# Mutating an antibody against a bacterial sigma 54 modulation protein

The starting design is an antibody Fv that sits mainly on the loops of its target, bacterial sigma 54 modulation protein (S30EA ribosomal protein), or possibly one domain of it. All structures and outcomes here are computed, and none has been tested experimentally.

Target: MQVSFVQRQFNASDELKKLIEDKAERRFGHLLPDDSEIRVLLATEKAKTVFEVSVTTWGEIFKSQETTADLYPIIDVVFEKVERQIQKKKDMFQERRTGGRR

Starting design: VH: QVQLQESGPGLVKPSETLSVTCTVSGGPVIDPFISLGWIRQPPGKGLEWIGSIGSSGRPYYNPSLKSRVTISVDTSKNQFSLKLSSVTAADTAVYYCARKDHKFGSSPDDSGTTFISHWGQGTLVTVSS VL: DIQMTQSPSTLSASVGDSVTITCRASQSISSRLAWYQQKPGKAPKLLIYKASNLQSGVPSRFSGSGSGTEFTLTISSLQPDDFATYYCQQGYRFPYTFGQGTKLEIK

Co-folded model of the target and the binder:
């Protein structure tokens, strides 16, 4: 899977990008097929940071965004919210394969 | 059981378009846990990944070929196809279609993986005047 | 692109030997490595996925190990049927890439 960054009035350090890339692998590496794309938005708005993670997979976009004065504590919150959406969709696919019945 | 069979022209003239079709039996061409791919092997040489397409319908191509490659799926015929434009002698190869399975991990520490579970028999395409 | 380098390029061994083929990635690929066997005139066949998982129907004398950048394929008690070319392949990032191959020749 590929992680790309969109930065608007924000200049992420290489360390921050590496941190985010490593978290994406840990959070999504067990969930996503090989044709998945991850887009990370980092933007400054009114002295706060906008942080968004968007995952495109299965022809669908799964995303969550937060606006915060302090970026580091919310990185995992955003990833977790996106992970829950992906897991729900994956579970729906597995249910369809079994015919949704017992 | 899943089987893949390539079909194509065998001979293509330089500057023309190479076209190969893969017919899949024993399984679907659209599935959220699989993707379909093309690999080629020049005679006596190694393997080169050309590209793949998954359930989203969005293809991914090797950057070395990207401007010349099209992969498409025909669900009504249970087929997927490769087109490679503007061919040269360097494009002479055995062309394999492939089914790639995704195996999910059980936890964040057990990453998922994608691998080629099934290969077609291959079809040689020669680019010659 | 992630380059995959196999060694050796050619390996000669006798039936009953144990042999090891190595595969090195130019950057970490976690455990997302597969091994394929290809006999002359045939399509490749999957042996091992996720570095160490044996594919169904593959003899237990085949084993794989490694993670990160260094990986090995081991064939214990080499059989005549094992004469083939072996390829590693990373499944971490597009474009997927293969090692250049290791030709296993039986003396």
């Amino acid at each position: 899977m590929q992680v790309s960054f969109v930065q608007r009035q924000f200049n992420a350090s290489d360390e921050l990008k590496k941190l985010i890339e490593d978290k994406a692998e840990r959070r999504f590496g067990h969930l996503l097929p090989d044709d998945s794309e991850i887009r990370v938005l980092l933007a400054t708005e009114k002295a706060k940071t906008v942080f968004e993670v968007s995952v495109t997979t299965w022809g669908e976009i799964f995303k969550s965004q937060e606006t915060t004065a302090d970026l580091y504590p919310i990185i995992d919150v955003v990833f977790e919210k996106v992970e829950r959406q992906i897991q729900k969709k994956k579970d729906m696919f597995q249910e369809r394969r079994t015919g949704g019945r017992r | 059981q899943v089987q893949l069979q390539e079909s194509g022209p065998g001979l293509v003239k330089p500057s023309e378009t190479l076209s190969v079709t893969c017919t899949v039996s024993g399984g679907p061409v659209i599935d959220p846990f699989i993707s379909l791919g093309w690999i080629r092997q020049p005679p006596g040489k190694g393997l080169e990944w050309i590209g793949s397409i998954g359930s989203s319908g969005r293809p991914y191509y090797n950057p070395s070929l990207k401007s010349r490659v099209t992969i498409s799926v025909d669900t009504s015929k249970n087929q997927f196809s490769l087109k490679l434009s503007s061919v040269t002698a360097a494009d002479t190869a055995v062309y394999y279609c492939a089914r790639k399975d995704h195996k999910f991990g059980s936890s964040p520490d057990d990453s998922g993986t994608t691998f080629i579970s099934h290969w077609g028999q291959g079809t040689l395409v020669t680019v010659s005047s | 692109d992630i380059q995959m380098t196999q060694s050796p390029s050619t390996l000669s061994a006798s039936v009953g030997d144990s042999v090891t083929i190595t595969c090195r990635a130019s950057q970490s690929i976690s455990s997302r490595l597969a091994w394929y066997q290809q006999k002359p005139g045939k399509a490749p066949k999957l042996l091992i996925y996720k570095a160490s998982n044996l594919q169904s129907g593959v003899p237990s004398r085949f084993s794989g190990s490694g993670s990160g950048t260094e990986f090995t394929l081991t064939i214990s008690s080499l059989q005549p049927d094992d004469f083939a070319t072996y390829y590693c392949q990373q499944g971490y990032r597009f474009p997927y890439t293969f090692g250049q191959g290791t030709k296993l020749e039986i003396k």

Numbering runs sequentially along each chain. H: and L: mark the antibody's heavy and light chains, and unprefixed residues are the target's. CDR-H3 follows the Gly29 to Asp34 loop, CDR-H1 lies against Trp58 and Phe93, and CDR-H2 meets Asp35 and Glu37. The light chain reaches Met1, Glu25, Gly29 and Asp34. Each trial mutates the best design so far, called the template.

## Trial 1: leucine in place of H:Asp31, phenylalanine in place of H:Pro108

Q: H:Asp31 forms a salt bridge with Arg97, and H:Pro108 rests on Arg26 and His30. Are these mutations likely to hurt the interaction?

A: Yes, predicted binding suffers badly, and no reliable pose emerges. Losing the charge or the rigid proline could be responsible.

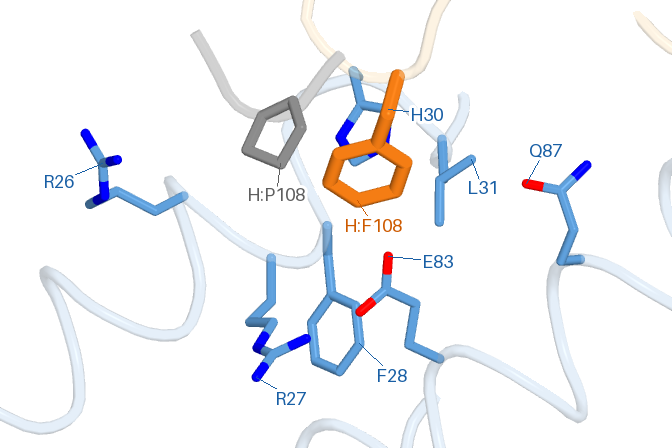
Phenylalanine in place of H:Pro108, overlaid on the template's pose near Arg26 and His30, with the old side chain gray, the new orange and target residues blue. Throughout, dashed lines are the polar contacts of just the one model drawn; the text counts only contacts that most of the models share.

## Trial 2: phenylalanine in place of H:Pro32, threonine in place of H:Ser107

Q: H:Pro32 lies against Trp58 and Phe93, its backbone hydrogen-bonding to Trp58, while H:Ser107 grazes His30. How is predicted binding affected?

A: Very negatively. The complex becomes uncertain, leaving no contacts to explain which mutation matters.

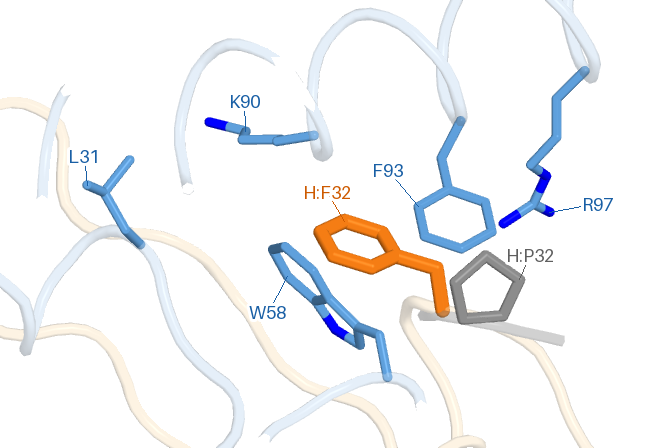
Phenylalanine in place of H:Pro32, near Trp58 and Phe93.

## Trial 3: glycine in place of H:Ser106, arginine in place of L:Tyr96

Q: H:Ser106 brushes His30, and L:Tyr96 packs against and hydrogen-bonds to Asp34. Would this variant outcompete the template?

A: No, it is predicted to lose heavily, with no dependable placement. Arginine might crowd H:Lys100, already paired with Asp34, or glycine might loosen CDR-H3.

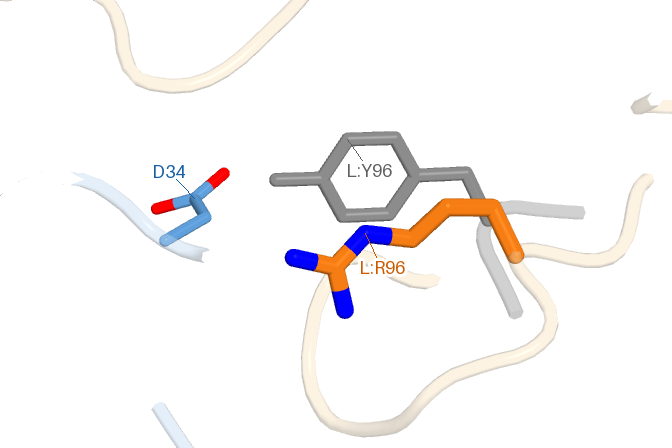
Arginine in place of L:Tyr96, near Asp34.

## Trial 4: serine in place of H:Gly112

Q: H:Gly112 shares a backbone hydrogen bond with Gly29. Hypothetically, would serine make binding worse or better?

A: Neither, by prediction, so the template stays. Serine keeps that bond, adds bonds to the Gly29 and Leu32 backbones and touches His30. Extra contacts do not guarantee a gain.

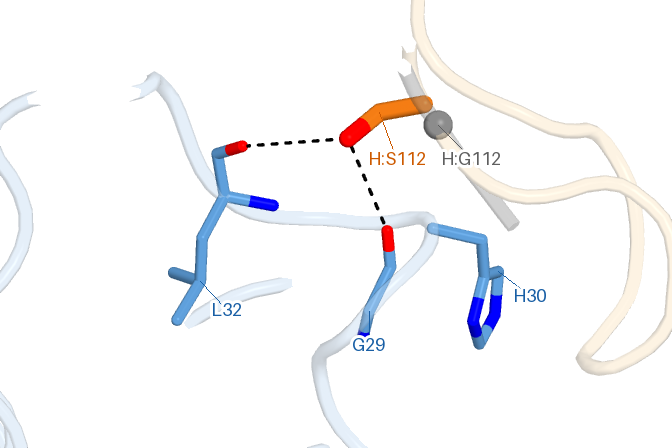
Serine in place of H:Gly112, near Gly29, His30 and Leu32.

## Trial 5: arginine in place of H:Pro32

Q: H:Pro32 sits against Trp58 and Phe93. Is arginine likely to hurt the interaction?

A: No, predicted binding stays about the same, and the mutation is not kept. Arginine still packs on both rings, bonds to the Trp58 backbone and forms a salt bridge with Glu60. The pose shifts, gaining bonds to Asp35 and Gly59 but breaking others, including the bridge from H:Asp31 to Arg97. Gains and losses may cancel.

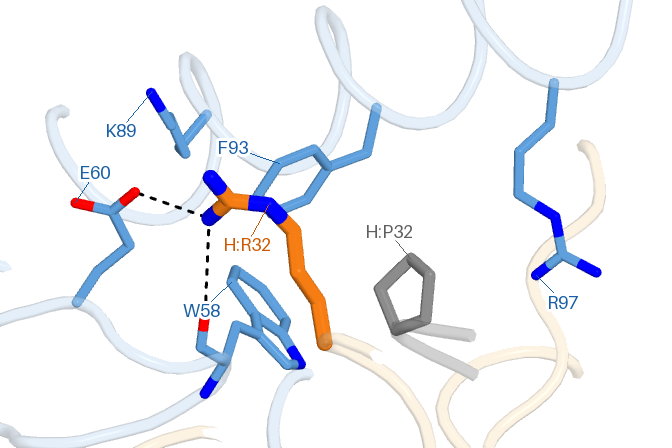
Arginine in place of H:Pro32, near Trp58, Glu60 and Phe93.

## Trial 6: threonine in place of H:Ser55, phenylalanine in place of H:His102

Q: H:Ser55 skims Asp35 and Trp58. H:His102 packs on Leu32 and Pro33 and bonds to the Leu32 backbone. How is predicted binding affected?

A: Positively, and this becomes the template. Threonine packs on Trp58 while its backbone bonds to Asp35. Phenylalanine gives up histidine's bond but covers Leu31, Leu32 and Pro33, a nonpolar stretch that plausibly suits it. Either mutation could supply the gain.

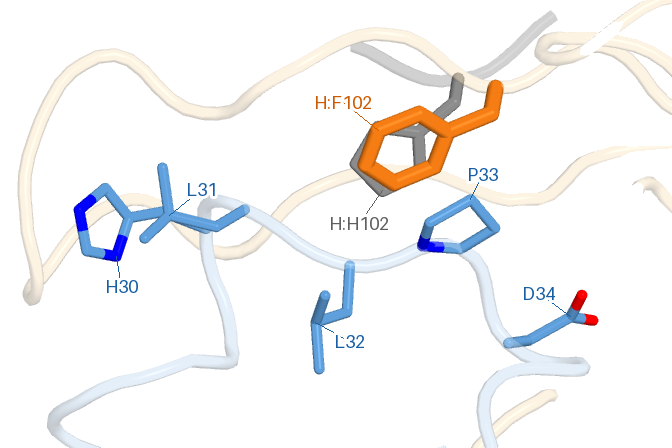
Phenylalanine in place of H:His102, near Leu31, Leu32 and Pro33.

## Trial 7: asparagine in place of H:Ser56, threonine in place of L:Ser30

Q: H:Ser56 grazes Asp35 and Gly59, and L:Ser30 has no steady contact. Would this variant outcompete the template?

A: Yes, it is predicted to, and both mutations carry forward. Threonine now packs on Glu25, asparagine remains peripheral, and H:Thr55 leaves Trp58. These small changes do not clearly explain the gain.

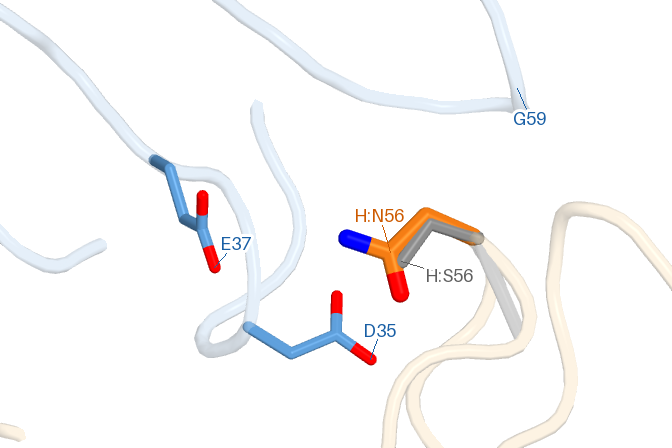
Asparagine in place of H:Ser56, near Asp35 and Gly59.

## Trial 8: tyrosine in place of H:Gly54, isoleucine in place of H:Pro108

Q: H:Gly54 just reaches Asp35, and H:Pro108 rests on Arg26 and His30. Would these mutations make binding worse or better?

A: Worse, by prediction. Tyrosine bonds to Asp35 and packs on it and Trp58, but H:Thr55 loses its Asp35 bonds, and isoleucine touches only Arg26. These losses may outweigh the gains, which include a salt bridge from H:Lys100 to Asp35.

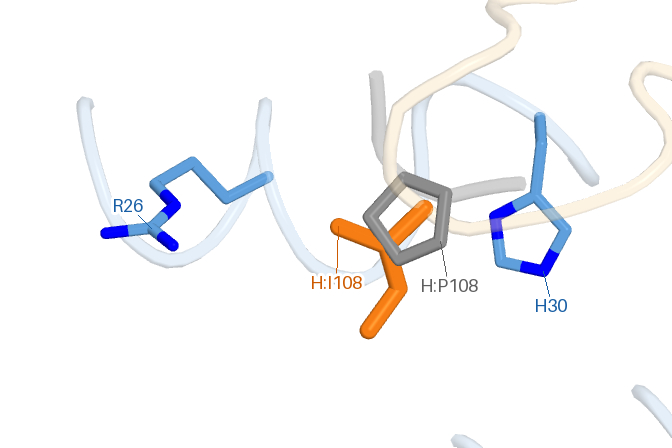
Isoleucine in place of H:Pro108, near Arg26 and His30.

## Trial 9: tryptophan in place of L:Phe94

Q: In this template, L:Phe94 lies against Asp35. Is tryptophan likely to hurt the interaction?

A: Yes, severely: the prediction no longer settles on a pose. The larger ring may not fit.

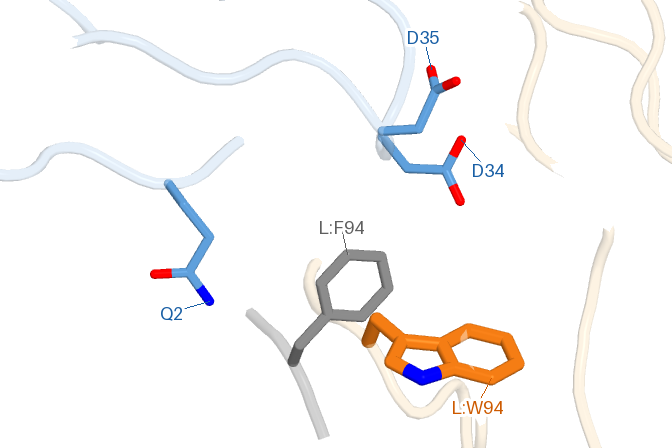
Tryptophan in place of L:Phe94, near Gln2, Asp34 and Asp35.

## Trial 10: proline in place of H:Gly112

Q: The H:Gly112 backbone bonds to Gly29. How does proline affect predicted binding?

A: Negatively. Proline packs on Gly29 and His30, but the bond disappears and H:Phe102 leaves Leu31. Proline lacks a backbone NH and restricts the loop's shape, either of which could cost the bond.

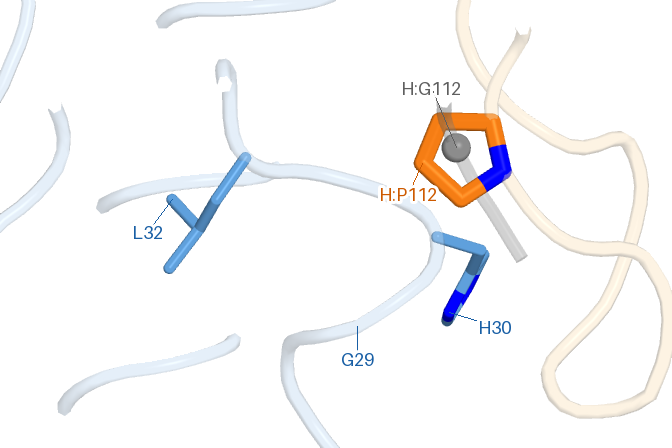
Proline in place of H:Gly112, near Gly29 and His30.

## Trial 11: glutamine in place of H:Phe102, glycine in place of H:Ser107

Q: H:Phe102 covers Leu31, Leu32 and Pro33, and H:Ser107 brushes His30. Would this variant outcompete the template?

A: No, it is expected to fall far behind. Glutamine packs only on Pro33, glycine has no steady contact, and CDR-H3 loses contacts with Gly29 and His30. Less nonpolar packing and a floppier loop may both contribute.

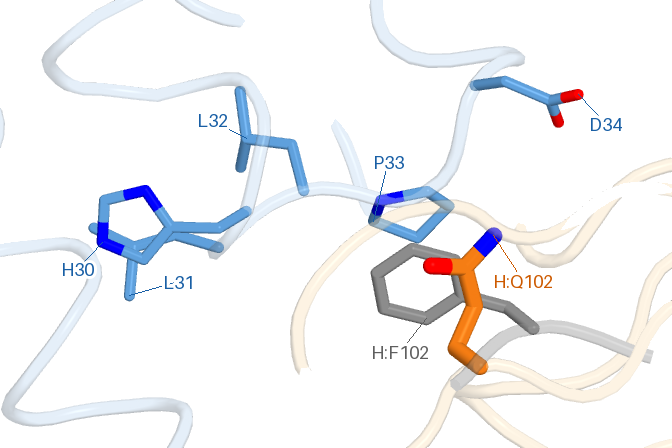
Glutamine in place of H:Phe102, near Leu31, Leu32 and Pro33.

## Trial 12: glutamine in place of H:Phe102, glutamate in place of H:Thr114

Q: H:Phe102 spans Leu31 to Pro33, while H:Thr114 packs on Asp34 and bonds to its backbone. Would these mutations make binding worse or better?

A: Much worse, by prediction. Glutamine bonds to the Leu32 backbone but again packs only on Pro33. Glutamate puts a negative charge beside Asp34, probably repelling it. Glutamine is never tried alone, so its share is uncertain.

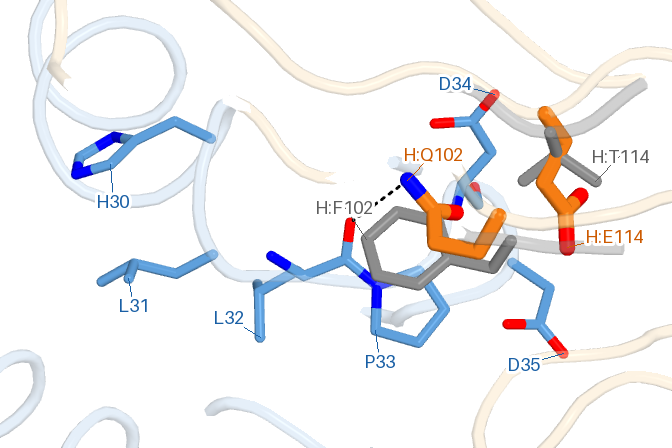
Glutamine in place of H:Phe102 and glutamate in place of H:Thr114, near Leu32, Pro33 and Asp34.

## Trial 13: glutamate in place of L:Arg93

Q: In this template, L:Arg93 only grazes Met1 and Gln2. Is glutamate likely to hurt the interaction?

A: Yes, predicted binding drops sharply, with no trustworthy pose. Such faint contacts do not explain this, though repulsion from the acidic Asp34 and Asp35 might.

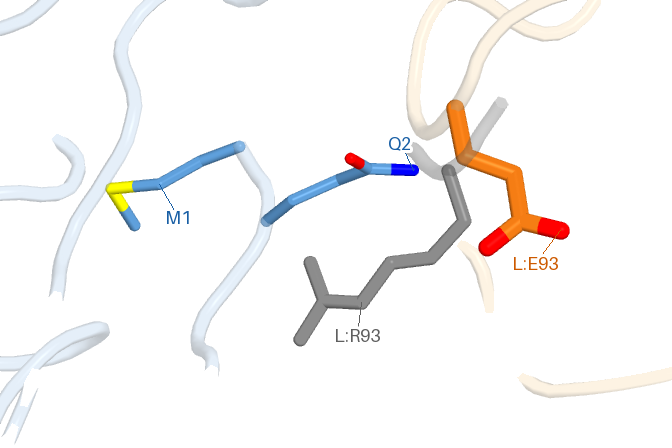
Glutamate in place of L:Arg93, near Met1 and Gln2.

## Trial 14: leucine in place of H:Tyr60, alanine in place of H:Ser111

Q: H:Tyr60 packs on Asp35 and bonds to its backbone and to Glu37. H:Ser111 skims Glu25, Gly29 and His30. How is predicted binding affected?

A: Very negatively. Both new residues make only faint contact, and H:Thr55 and L:Phe94 lose contacts with Asp35. Losing tyrosine's ring and hydroxyl is the likelier cause, though it is not isolated.

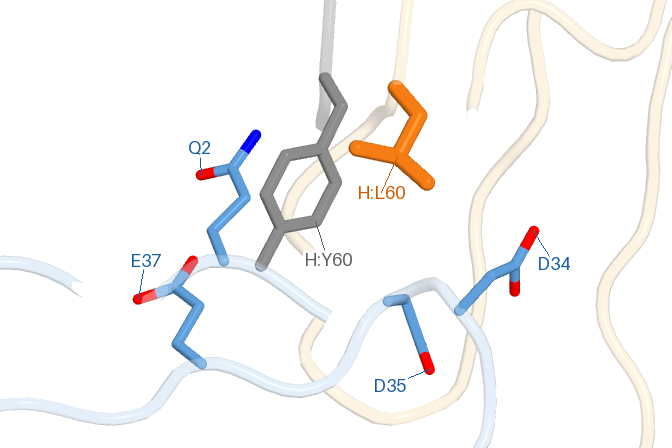
Leucine in place of H:Tyr60, near Asp35 and Glu37.

## Trial 15: arginine in place of H:Gly105, glutamine in place of H:Pro108

Q: H:Gly105 shares a backbone bond with His30, and H:Pro108 rests on Arg26 and His30. Would this variant outcompete the template?

A: No, it is predicted to lose badly, and its placement is uncertain. Glycine and proline may shape this turn in ways their replacements cannot.

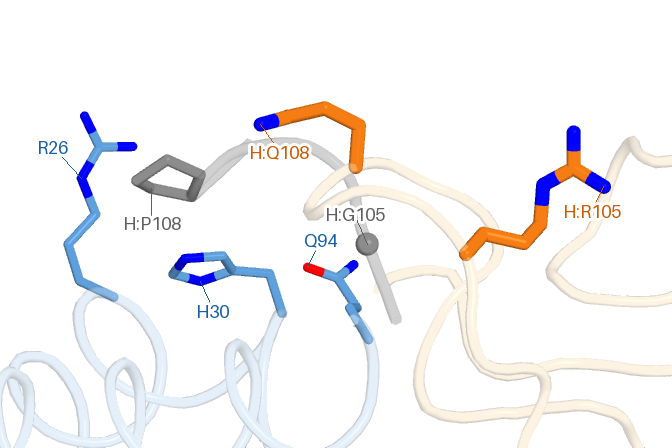
Arginine in place of H:Gly105 and glutamine in place of H:Pro108, overlaid on the template's pose near Arg26, His30 and Gln94.

## Trial 16: serine in place of H:Gly112

Q: H:Gly112 still bonds to the Gly29 backbone. On the present template, would serine make binding worse or better?

A: Better, by prediction, and it is kept. Serine makes the same contacts with Gly29, His30 and Leu32 as in trial 4, while H:Phe102 leaves Leu31. The contacts do not explain the different outcome, but the intervening mutations may let serine's bonds count for more.

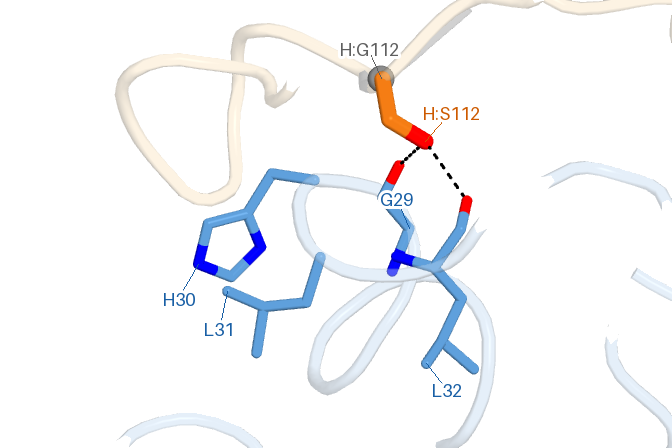
Serine in place of H:Gly112, near Gly29, His30, Leu31 and Leu32.

## What the target wants

The best design comes from trial 16 and carries H:Thr55, H:Asn56, H:Phe102, H:Ser112 and L:Thr30. It is confidently placed and predicted to bind far better than the starting design.

Final design: VH: QVQLQESGPGLVKPSETLSVTCTVSGGPVIDPFISLGWIRQPPGKGLEWIGSIGTNGRPYYNPSLKSRVTISVDTSKNQFSLKLSSVTAADTAVYYCARKDFKFGSSPDDSSTTFISHWGQGTLVTVSS VL: DIQMTQSPSTLSASVGDSVTITCRASQSITSRLAWYQQKPGKAPKLLIYKASNLQSGVPSRFSGSGSGTEFTLTISSLQPDDFATYYCQQGYRFPYTFGQGTKLEIK

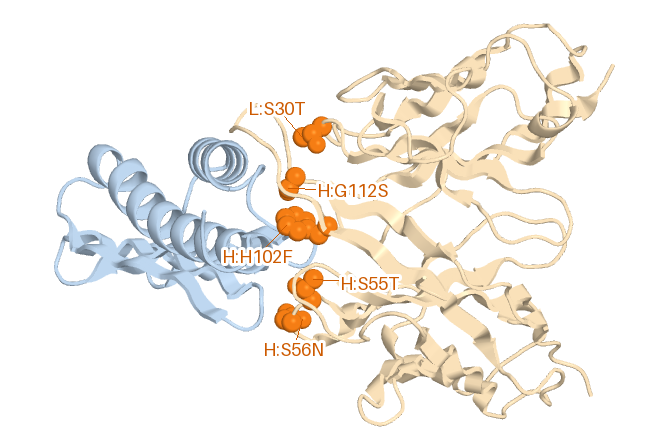
The final complex, target pale blue and binder pale orange, with side chains that differ from the start as orange spheres.

The predictions favor a CDR-H3 that follows the target's backbone, with small residues at H:105 and H:112 bonding to His30, Gly29 and Leu32, and H:Pro108 resting on Arg26 and His30. They favor nonpolar rings on the greasy patches: H:Phe102 on Leu32 and Pro33, H:Phe104 on Leu31 and Trp58, and H:Pro32 and H:Phe33 on Phe93, though arginine is tolerated at H:32.

Around the acidic Asp34, Asp35 and Glu37, the favored design offers hydrogen-bond donors and positive charge through H:Thr55, H:Tyr60, H:Lys100 and L:Tyr96, with packing from H:Thr114 and L:Phe94. H:Asp109 pairs with Arg26, and L:Arg32 with Glu25.

The predictions argue against glutamate at L:93, tryptophan at L:94 and proline at H:112. Less certainly, since these mutations come paired, they disfavor glutamate at H:114, glutamine at H:102, and replacing H:Gly105, H:Pro108 or either interface tyrosine.